# Designing a minibinder against an IDEAL domain-containing protein

The target is an IDEAL domain-containing protein from Metabacillus.

Target sequence: MKIPSKKDNEKSILAIARWKMENEFLLKMLKNSFLQYGRDLDIDPLSKDDSLQLIEKITNEKDKDTEWYEVVEDVVYSYLTNQE

Starting binder sequence: MSEEEQEKIKKKLKYAAIAIKRILEKAYFSKKSGKPIKHSVKRAYKYFEEMYNLIKKLPPEERGEYWKELAYFIKILKKIMKLN

Modelled complex:
């Protein structure tokens, strides 16, 4: 069994950085959307599971006829109103 | 209906109003820019229906201000749809 090399670690670091860059945009939109409802994610963050679920739901619901921010706002509304 | 249940409904109504205001703002700027607003209108009607259903859950004496708010949002959307 081969021990991971520096190159394998470097690819993992780049993949994580790319994921953060690809989702930084959506994470910022989520933060702005939650703030409109009075929730500051810097103070009252989402759980890791909720963050992943919301990003996945946004990505799955986005289509060519919608803008990212519209999908984010609808997903955030649904999250906040269905927490019961 | 308990006071707790009423407050949950009022919170959802507050959130729906926030969502509607954002949709109306986008529709206004899109219309002024000559862009189609069919998607914004569809989103707005979905939230109008949401507000209607939530308002009906409140005791009749608590509904009036929310009926006025919903009527106001509908009036604004109709004005936006008529912009040249």
């Amino acid at each position: 069994m081969k021990i991971p090399s520096k190159k394998d670690n470097e690819k993992s670091i780049l993949a994580i950085a790319r994921w953060k860059m690809e989702n930084e945009f959506l994470l910022k939109m989520l933060k702005n959307s939650f703030l409109q409802y009075g929730r500051d994610l810097d103070i009252d963050p989402l759980s890791k599971d909720d963050s992943l679920q919301l990003i996945e739901k946004i990505t799955n619901e986005k289509d060519k006829d919608t803008e990212w921010y519209e999908v984010v706002e609808d997903v955030v509304y649904s999250y906040l109103t269905n927490q019961e | 209906m308990s006071e707790e249940e009423q407050e949950k409904i009022k919170k959802k109504l507050k959130y729906a109003a926030i969502a509607i205001k954002r949709i109306l703002e986008k529709a206004y700027f899109s219309k002024k820019s000559g862009k189609p607003i069919k998607h914004s209108v569809k989103r707005a009607y979905k939230y109008f229906e949401e507000m209607y259903n939530l308002i009906k859950k409140l005791p009749p004496e608590e509904r009036g201000e929310y009926w006025k708010e919903l009527a106001y949002f509908i009036k604004i959307l109709k004005k936006i749809m008529k912009l040249n």

All structures and binding effects here are computed predictions, with no experimental measurement behind them.

## Helices 1 and 2 of the binder

What does R22H+Y47T do to the starting design, our first reference?

Result: Computed binding goes down sharply. On binder helix 1, H22 hydrogen-bonds to target Q36 but loses arginine's salt bridge to target E73. On helix 2, Y47 lay against target D74 and Y77 and hydrogen-bonded to D74, whereas the short threonine only grazes Y77. Either loss could contribute, and the reference stays.

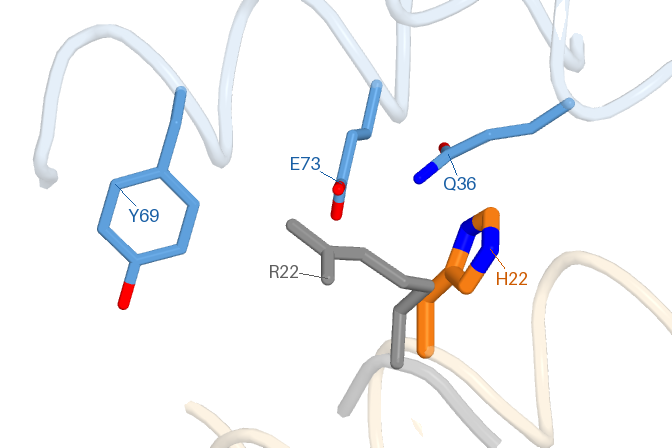
R22H near target Q36, Y69 and E73, with the old side chain gray, the new one orange and target residues blue. The close-ups each come from a single predicted structure, whose polar contacts are dashed; some don't hold up in repeat predictions, and the text doesn't count them.

How does Y47K+E50D, on helix 2, fare?

Result: It is predicted to be beneficial and becomes the reference. K47 replaces tyrosine's hydrogen bond with a salt bridge to target D74 and still rests on target Y77. The shorter D50 keeps glutamate's hydrogen bond and packing with Y77, and binder A19 now meets that ring too. Charge pairing or a snugger fit may help, but their effects are not separated.

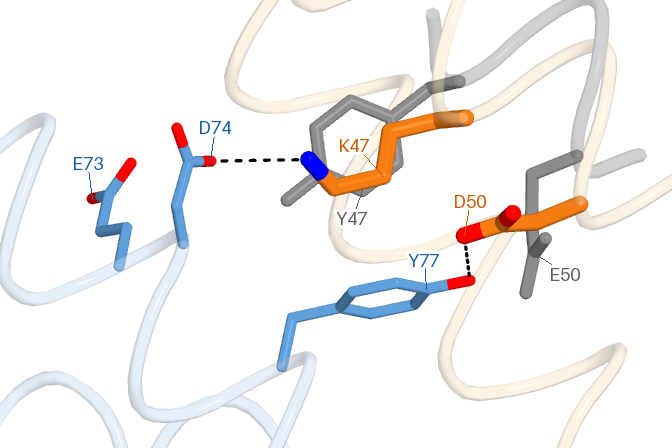
Y47K+E50D with target E73, D74 and Y77.

What follows from K26R+H39N, one mutation on each helix?

Result: Computed binding goes up, and both mutations join the reference. R26 keeps lysine's packing on target Y69 but loses its hydrogen bond there and its salt bridges to target E67 and E70. N39 trades histidine's packing on target T66 for a hydrogen bond to the backbone of D65 in the same loop. Binder R43 loses salt bridges to target E70 and E73. With so much lost, the contacts do not readily explain the gain.

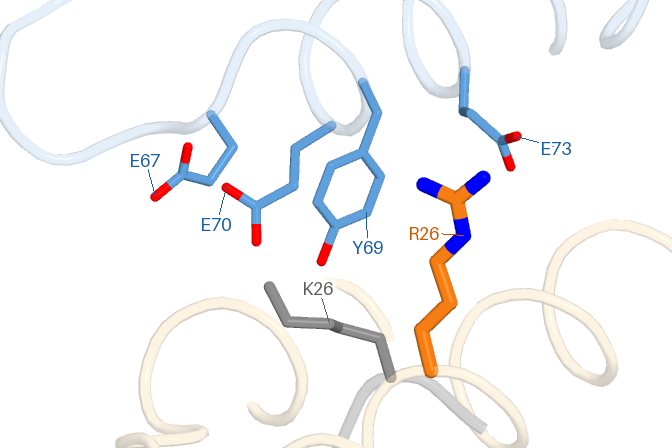
K26R with target E67, Y69, E70 and E73.

## Around target D74 and Y77

What if tyrosine returns to position 47, in K11R+K47Y?

Result: The pair is predicted to be neutral, so the reference is unchanged. Y47 offers target D74 a hydrogen bond and packing in place of a salt bridge. Binder Y15 gains packing on target Y77, while binder A19 loses it and binder R43 stops packing on D74. On helix 1, K11 had no steady contact, and R11 only brushes target E84.

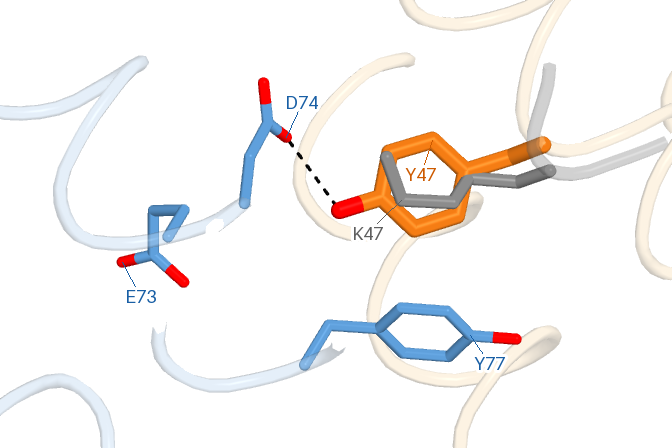
K47Y with target E73, D74 and Y77.

What about K47Y+E65K, which includes a charge reversal on helix 3?

Result: Computed binding holds level, and neither mutation is kept. Binder position 65 makes no lasting target contact with either charge. Y47 brings the same rearrangement as before, and binder D50 also stops packing on target Y77.

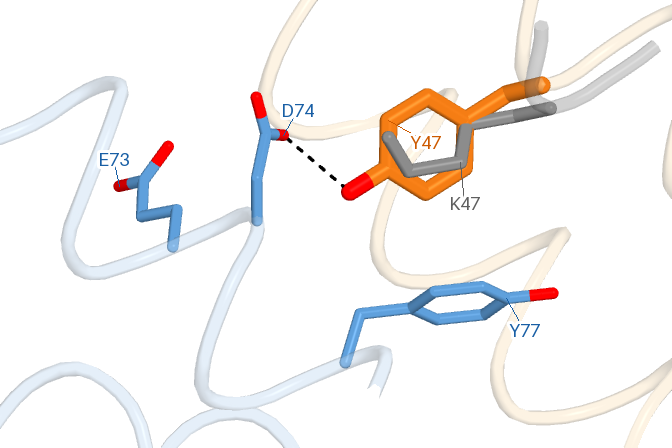
K47Y beside target E73, D74 and Y77.

And K47Y+K79E, with the opposite reversal on helix 3?

Result: This mutant is also predicted to be neutral and is set aside. Neither lysine nor glutamate at binder position 79 engages the target, and Y47 again contacts target D74 and Y77. Since tyrosine seems to serve as well as lysine, the earlier gain may owe more to E50D, though that mutation is never tested alone.

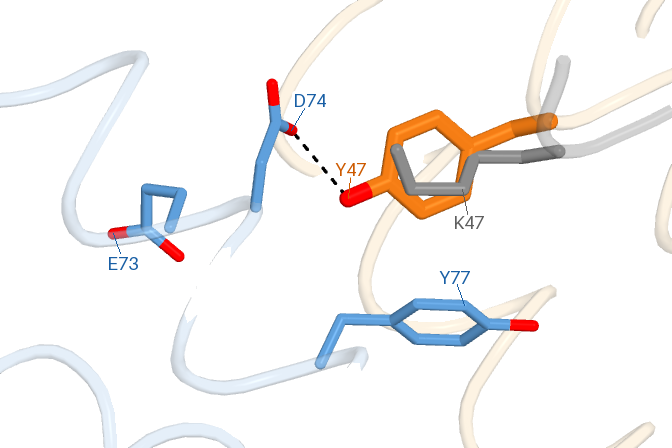
K47Y shown against target E73, D74 and Y77.

What happens with A16K+K47F?

Result: The pair is predicted to be strongly deleterious and is discarded. No reliable bound arrangement emerges, so the new contacts are unknown. In the reference, A16 on helix 1 sits against target Y77, where a long lysine may not fit. Phenylalanine at 47 also lacks the polar group that lysine or tyrosine offers target D74.

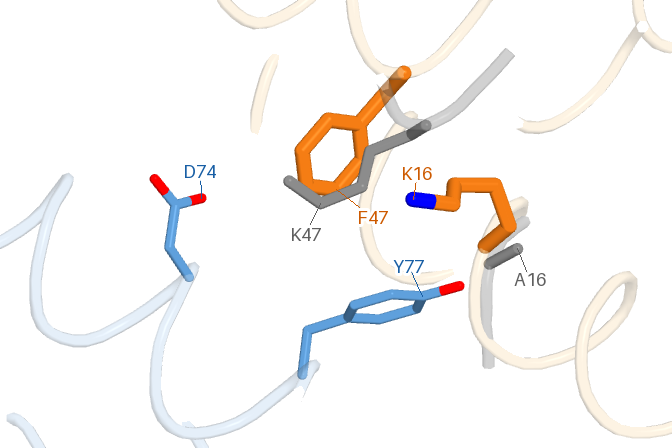
K47F and A16K with target D74 and Y77.

## The target's acidic patch and its neighbors

How does helix 2 respond to S40P+R43K?

Result: Computed binding falls steeply, and the reference stands. R43 packed against target E70 and D74 and formed a salt bridge with D74. K43 keeps the D74 contacts but leaves E70, which binder R26 now touches. P40 loses serine's faint contact with E70, and proline can distort a helix, so lysine cannot be singled out.

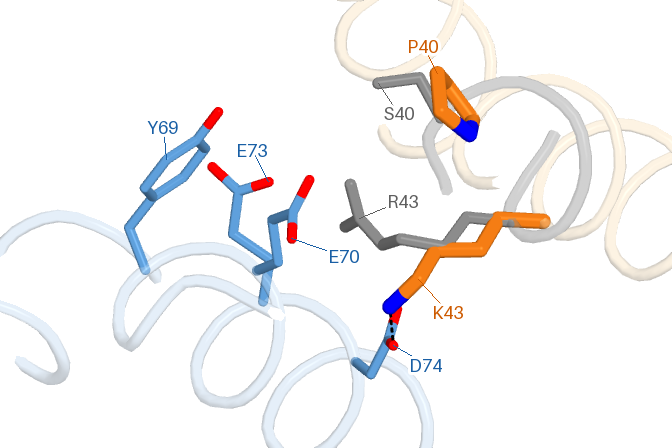
R43K and S40P with target Y69, E70, E73 and D74.

What does lysine do with a different partner, in R43K+D50Q?

Result: The predicted effect is strongly deleterious, and the mutant is dropped. K43 retains only the salt bridge to target D74, and Q50 only the hydrogen bond to target Y77. Binder K12, A16 and N39 lose contacts too, although binder R26 gains a salt bridge to target E70. Positive charge alone may not replace arginine's broad, flat guanidinium group.

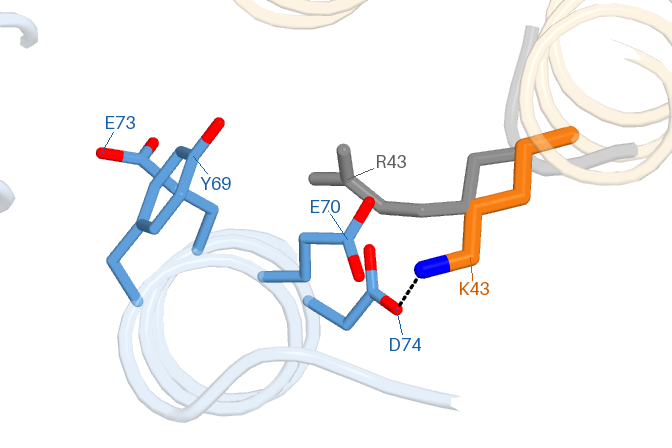
R43K with target Y69, E70, E73 and D74.

What comes of two amides, R43Q+D50N?

Result: Computed binding goes far down, so neither is kept. Uncharged Q43 cannot form the salt bridge to target D74 and only skims target E70. N50 hydrogen-bonds to target Y77 without aspartate's packing, and binder K12 stops packing on target T81. A looser hold by helix 2 is a plausible cause.

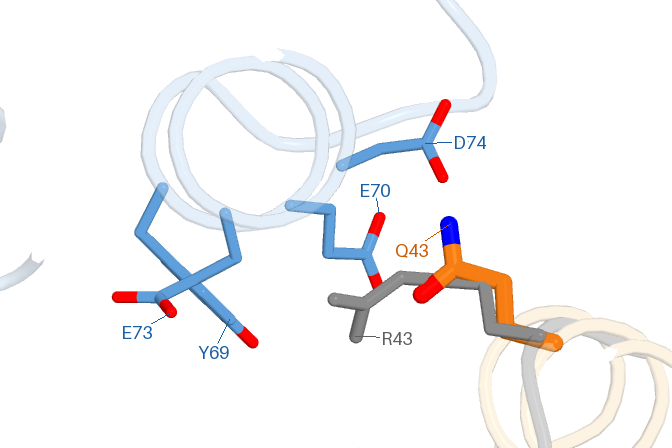
R43Q with target Y69, E70, E73 and D74.

How does A16V+R22T, on helix 1, compare?

Result: Computed binding is essentially unchanged, as is the reference. V16 rests on target Y77 as alanine did. T22 gives up arginine's packing on target Q36 and salt bridge to target E73, barely reaching either, while binder N39 gains a hydrogen bond to target E70. The R22 salt bridge appears dispensable here.

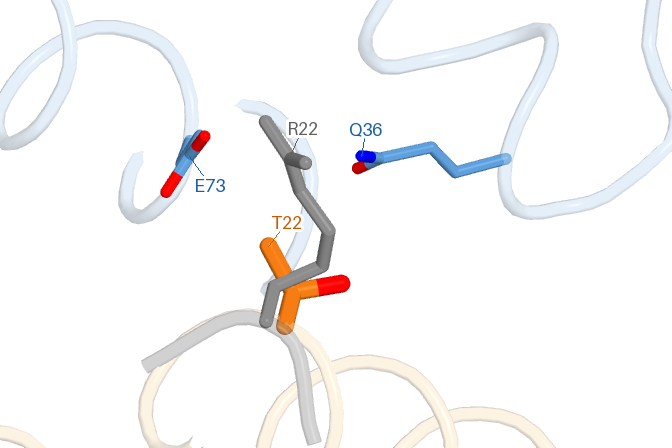
R22T with target Q36 and E73.

What is the effect of K12R+R43V?

Result: A large drop in computed binding leaves the reference in place. On helix 1, K12 packed on target T81 and hydrogen-bonded to its backbone, but R12 only grazes target T81 and Q83. Short, nonpolar V43 scarcely reaches target D74 and cannot pair with its charge. Both helices lose contacts, and either could account for the drop.

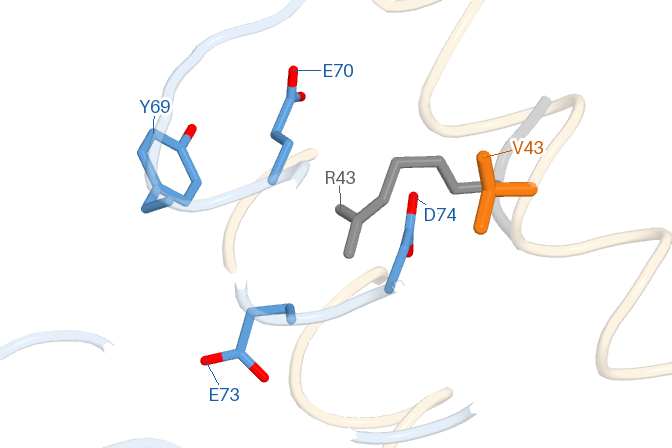
R43V with target Y69, E70, E73 and D74.

Where does A16Y+R43E lead?

Result: It is predicted to be highly deleterious and is not kept. The complex cannot be modelled with confidence, so any explanation is tentative. Tyrosine may crowd target Y77 where alanine fitted, and glutamate would put a negative charge beside target E70 and D74, where arginine supplied a positive one.

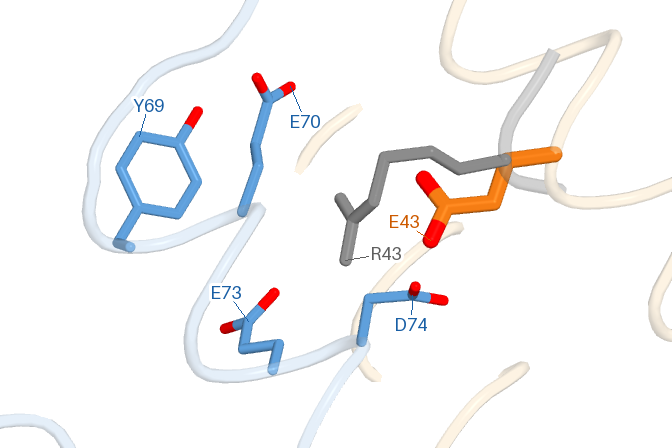
R43E with target Y69, E70, E73 and D74.

## The target helix from E70 to T81, and nearby Q36 and Y37

What does K8R+K47Y change?

Result: Computed binding stays about the same, and the reference is retained. Position 8, early in helix 1, has no steady target contact as lysine or arginine. Y47 once more replaces the salt bridge to target D74 with a hydrogen bond and packing, apparently an even trade.

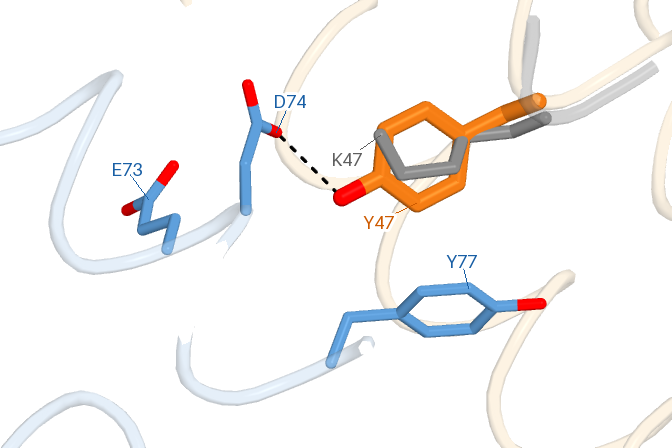
K47Y next to target E73, D74 and Y77.

How does helix 1 take Y15F+A19L?

Result: The pair is predicted to be neutral and is not carried forward. F15 keeps tyrosine's packing on target Y37, L80 and T81 and adds Y77, suggesting that the hydroxyl is unnecessary. L19 keeps alanine's contact with Y77 and extends to target E73. Binder R43 gains salt bridges to target E70 and E73, but binder D50 loses its hydrogen bond to Y77, so gains and losses may cancel.

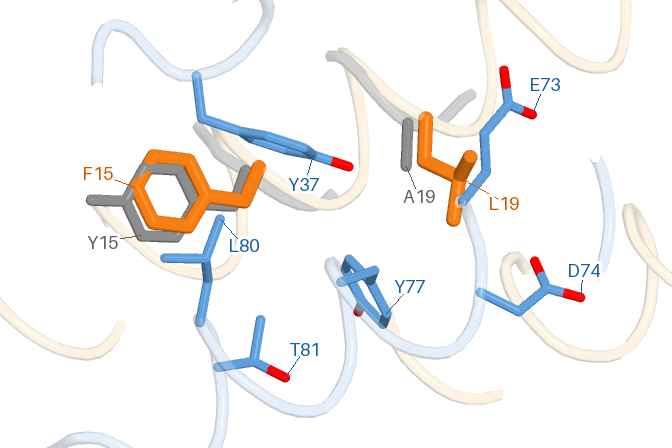
Y15F+A19L with target Y37, E73, D74, Y77, L80 and T81.

What if arginine moves along helix 2, in R43Y+D50R?

Result: Computed binding goes down heavily, and the reference holds. Y43 still packs on target E70 and D74 but forms no salt bridge. R50 stays against target Y77, shifts the hydrogen bond from Y77 to target Q83, and packs there too. Binder K46 picks up a salt bridge to D74, which apparently does not make up for the losses.

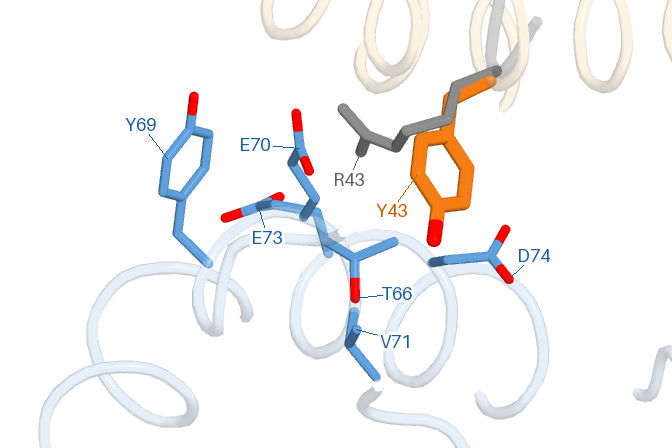
R43Y with target T66, Y69, E70, V71, E73 and D74.

What does Y15L+I18W do on helix 1?

Result: The prediction is strongly deleterious, and both mutations are dropped. L15 touches the same target residues as tyrosine: Y37, L80 and T81. W18 keeps isoleucine's contact with Y37 but loses target Q36. These modest shifts hardly explain the size of the effect, though leucine may fill the site less well or tryptophan may be too bulky.

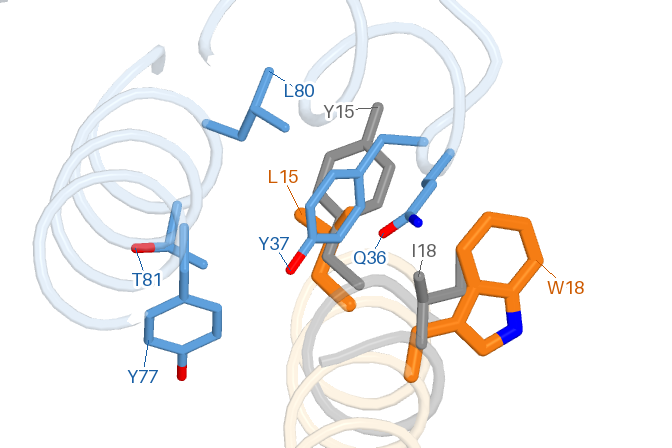
Y15L+I18W with target Q36, Y37, Y77, L80 and T81.

How does K8Q+R22Y fare?

Result: The mutant is predicted to be neutral, so the reference remains. Q8, like lysine, makes no steady target contact. Y22 keeps the packing on target Q36 without arginine's salt bridge to target E73. Binder R43 now pairs with E73, which may compensate.

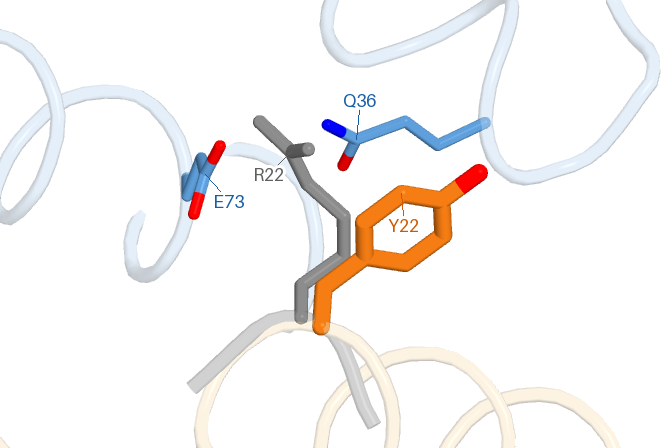
R22Y with target Q36 and E73.

## What this target wants from a binder

The best design carries K26R+H39N+Y47K+E50D. Its computed binding is far above that of the start, and its interface is modelled with confidence.

Final binder sequence: MSEEEQEKIKKKLKYAAIAIKRILERAYFSKKSGKPIKNSVKRAYKKFEDMYNLIKKLPPEERGEYWKELAYFIKILKKIMKLN

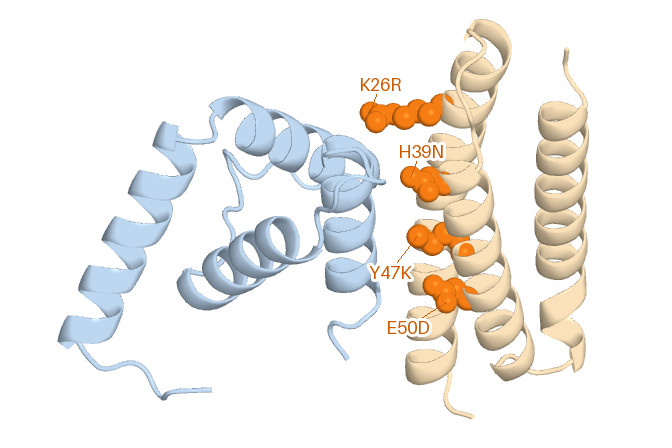
The whole final complex, with the target pale blue, the binder pale orange and side chains that differ from the start as orange spheres.

The predictions favor arginine at binder position 43, where it combines positive charge with packing against target E70 and D74. Every mutant replacing it, even with lysine, has much lower computed binding, although each carries a second mutation. Position 47 suits lysine or tyrosine, both able to bond with D74 while resting on target Y77.

Around Y77, the predictions favor aspartate at binder position 50 and a small side chain, alanine or valine, at 16, while 19 accepts alanine or leucine. An aromatic ring at 15 and isoleucine at 18 suit the surface formed by target Q36, Y37, L80 and T81. At the edges, binder K12 holds the backbone of T81, and binder R26 and N39, favored as a pair, meet target Y69 and the D65 backbone.

Binder position 22 tolerates threonine or tyrosine, and the changes at 8, 11, 65 and 79 appear to matter little. On the evidence of paired mutations, the predictions argue against replacing R43, placing large residues at 16, putting proline at 40, removing the bond from 47 to target D74, or combining leucine at 15 with tryptophan at 18.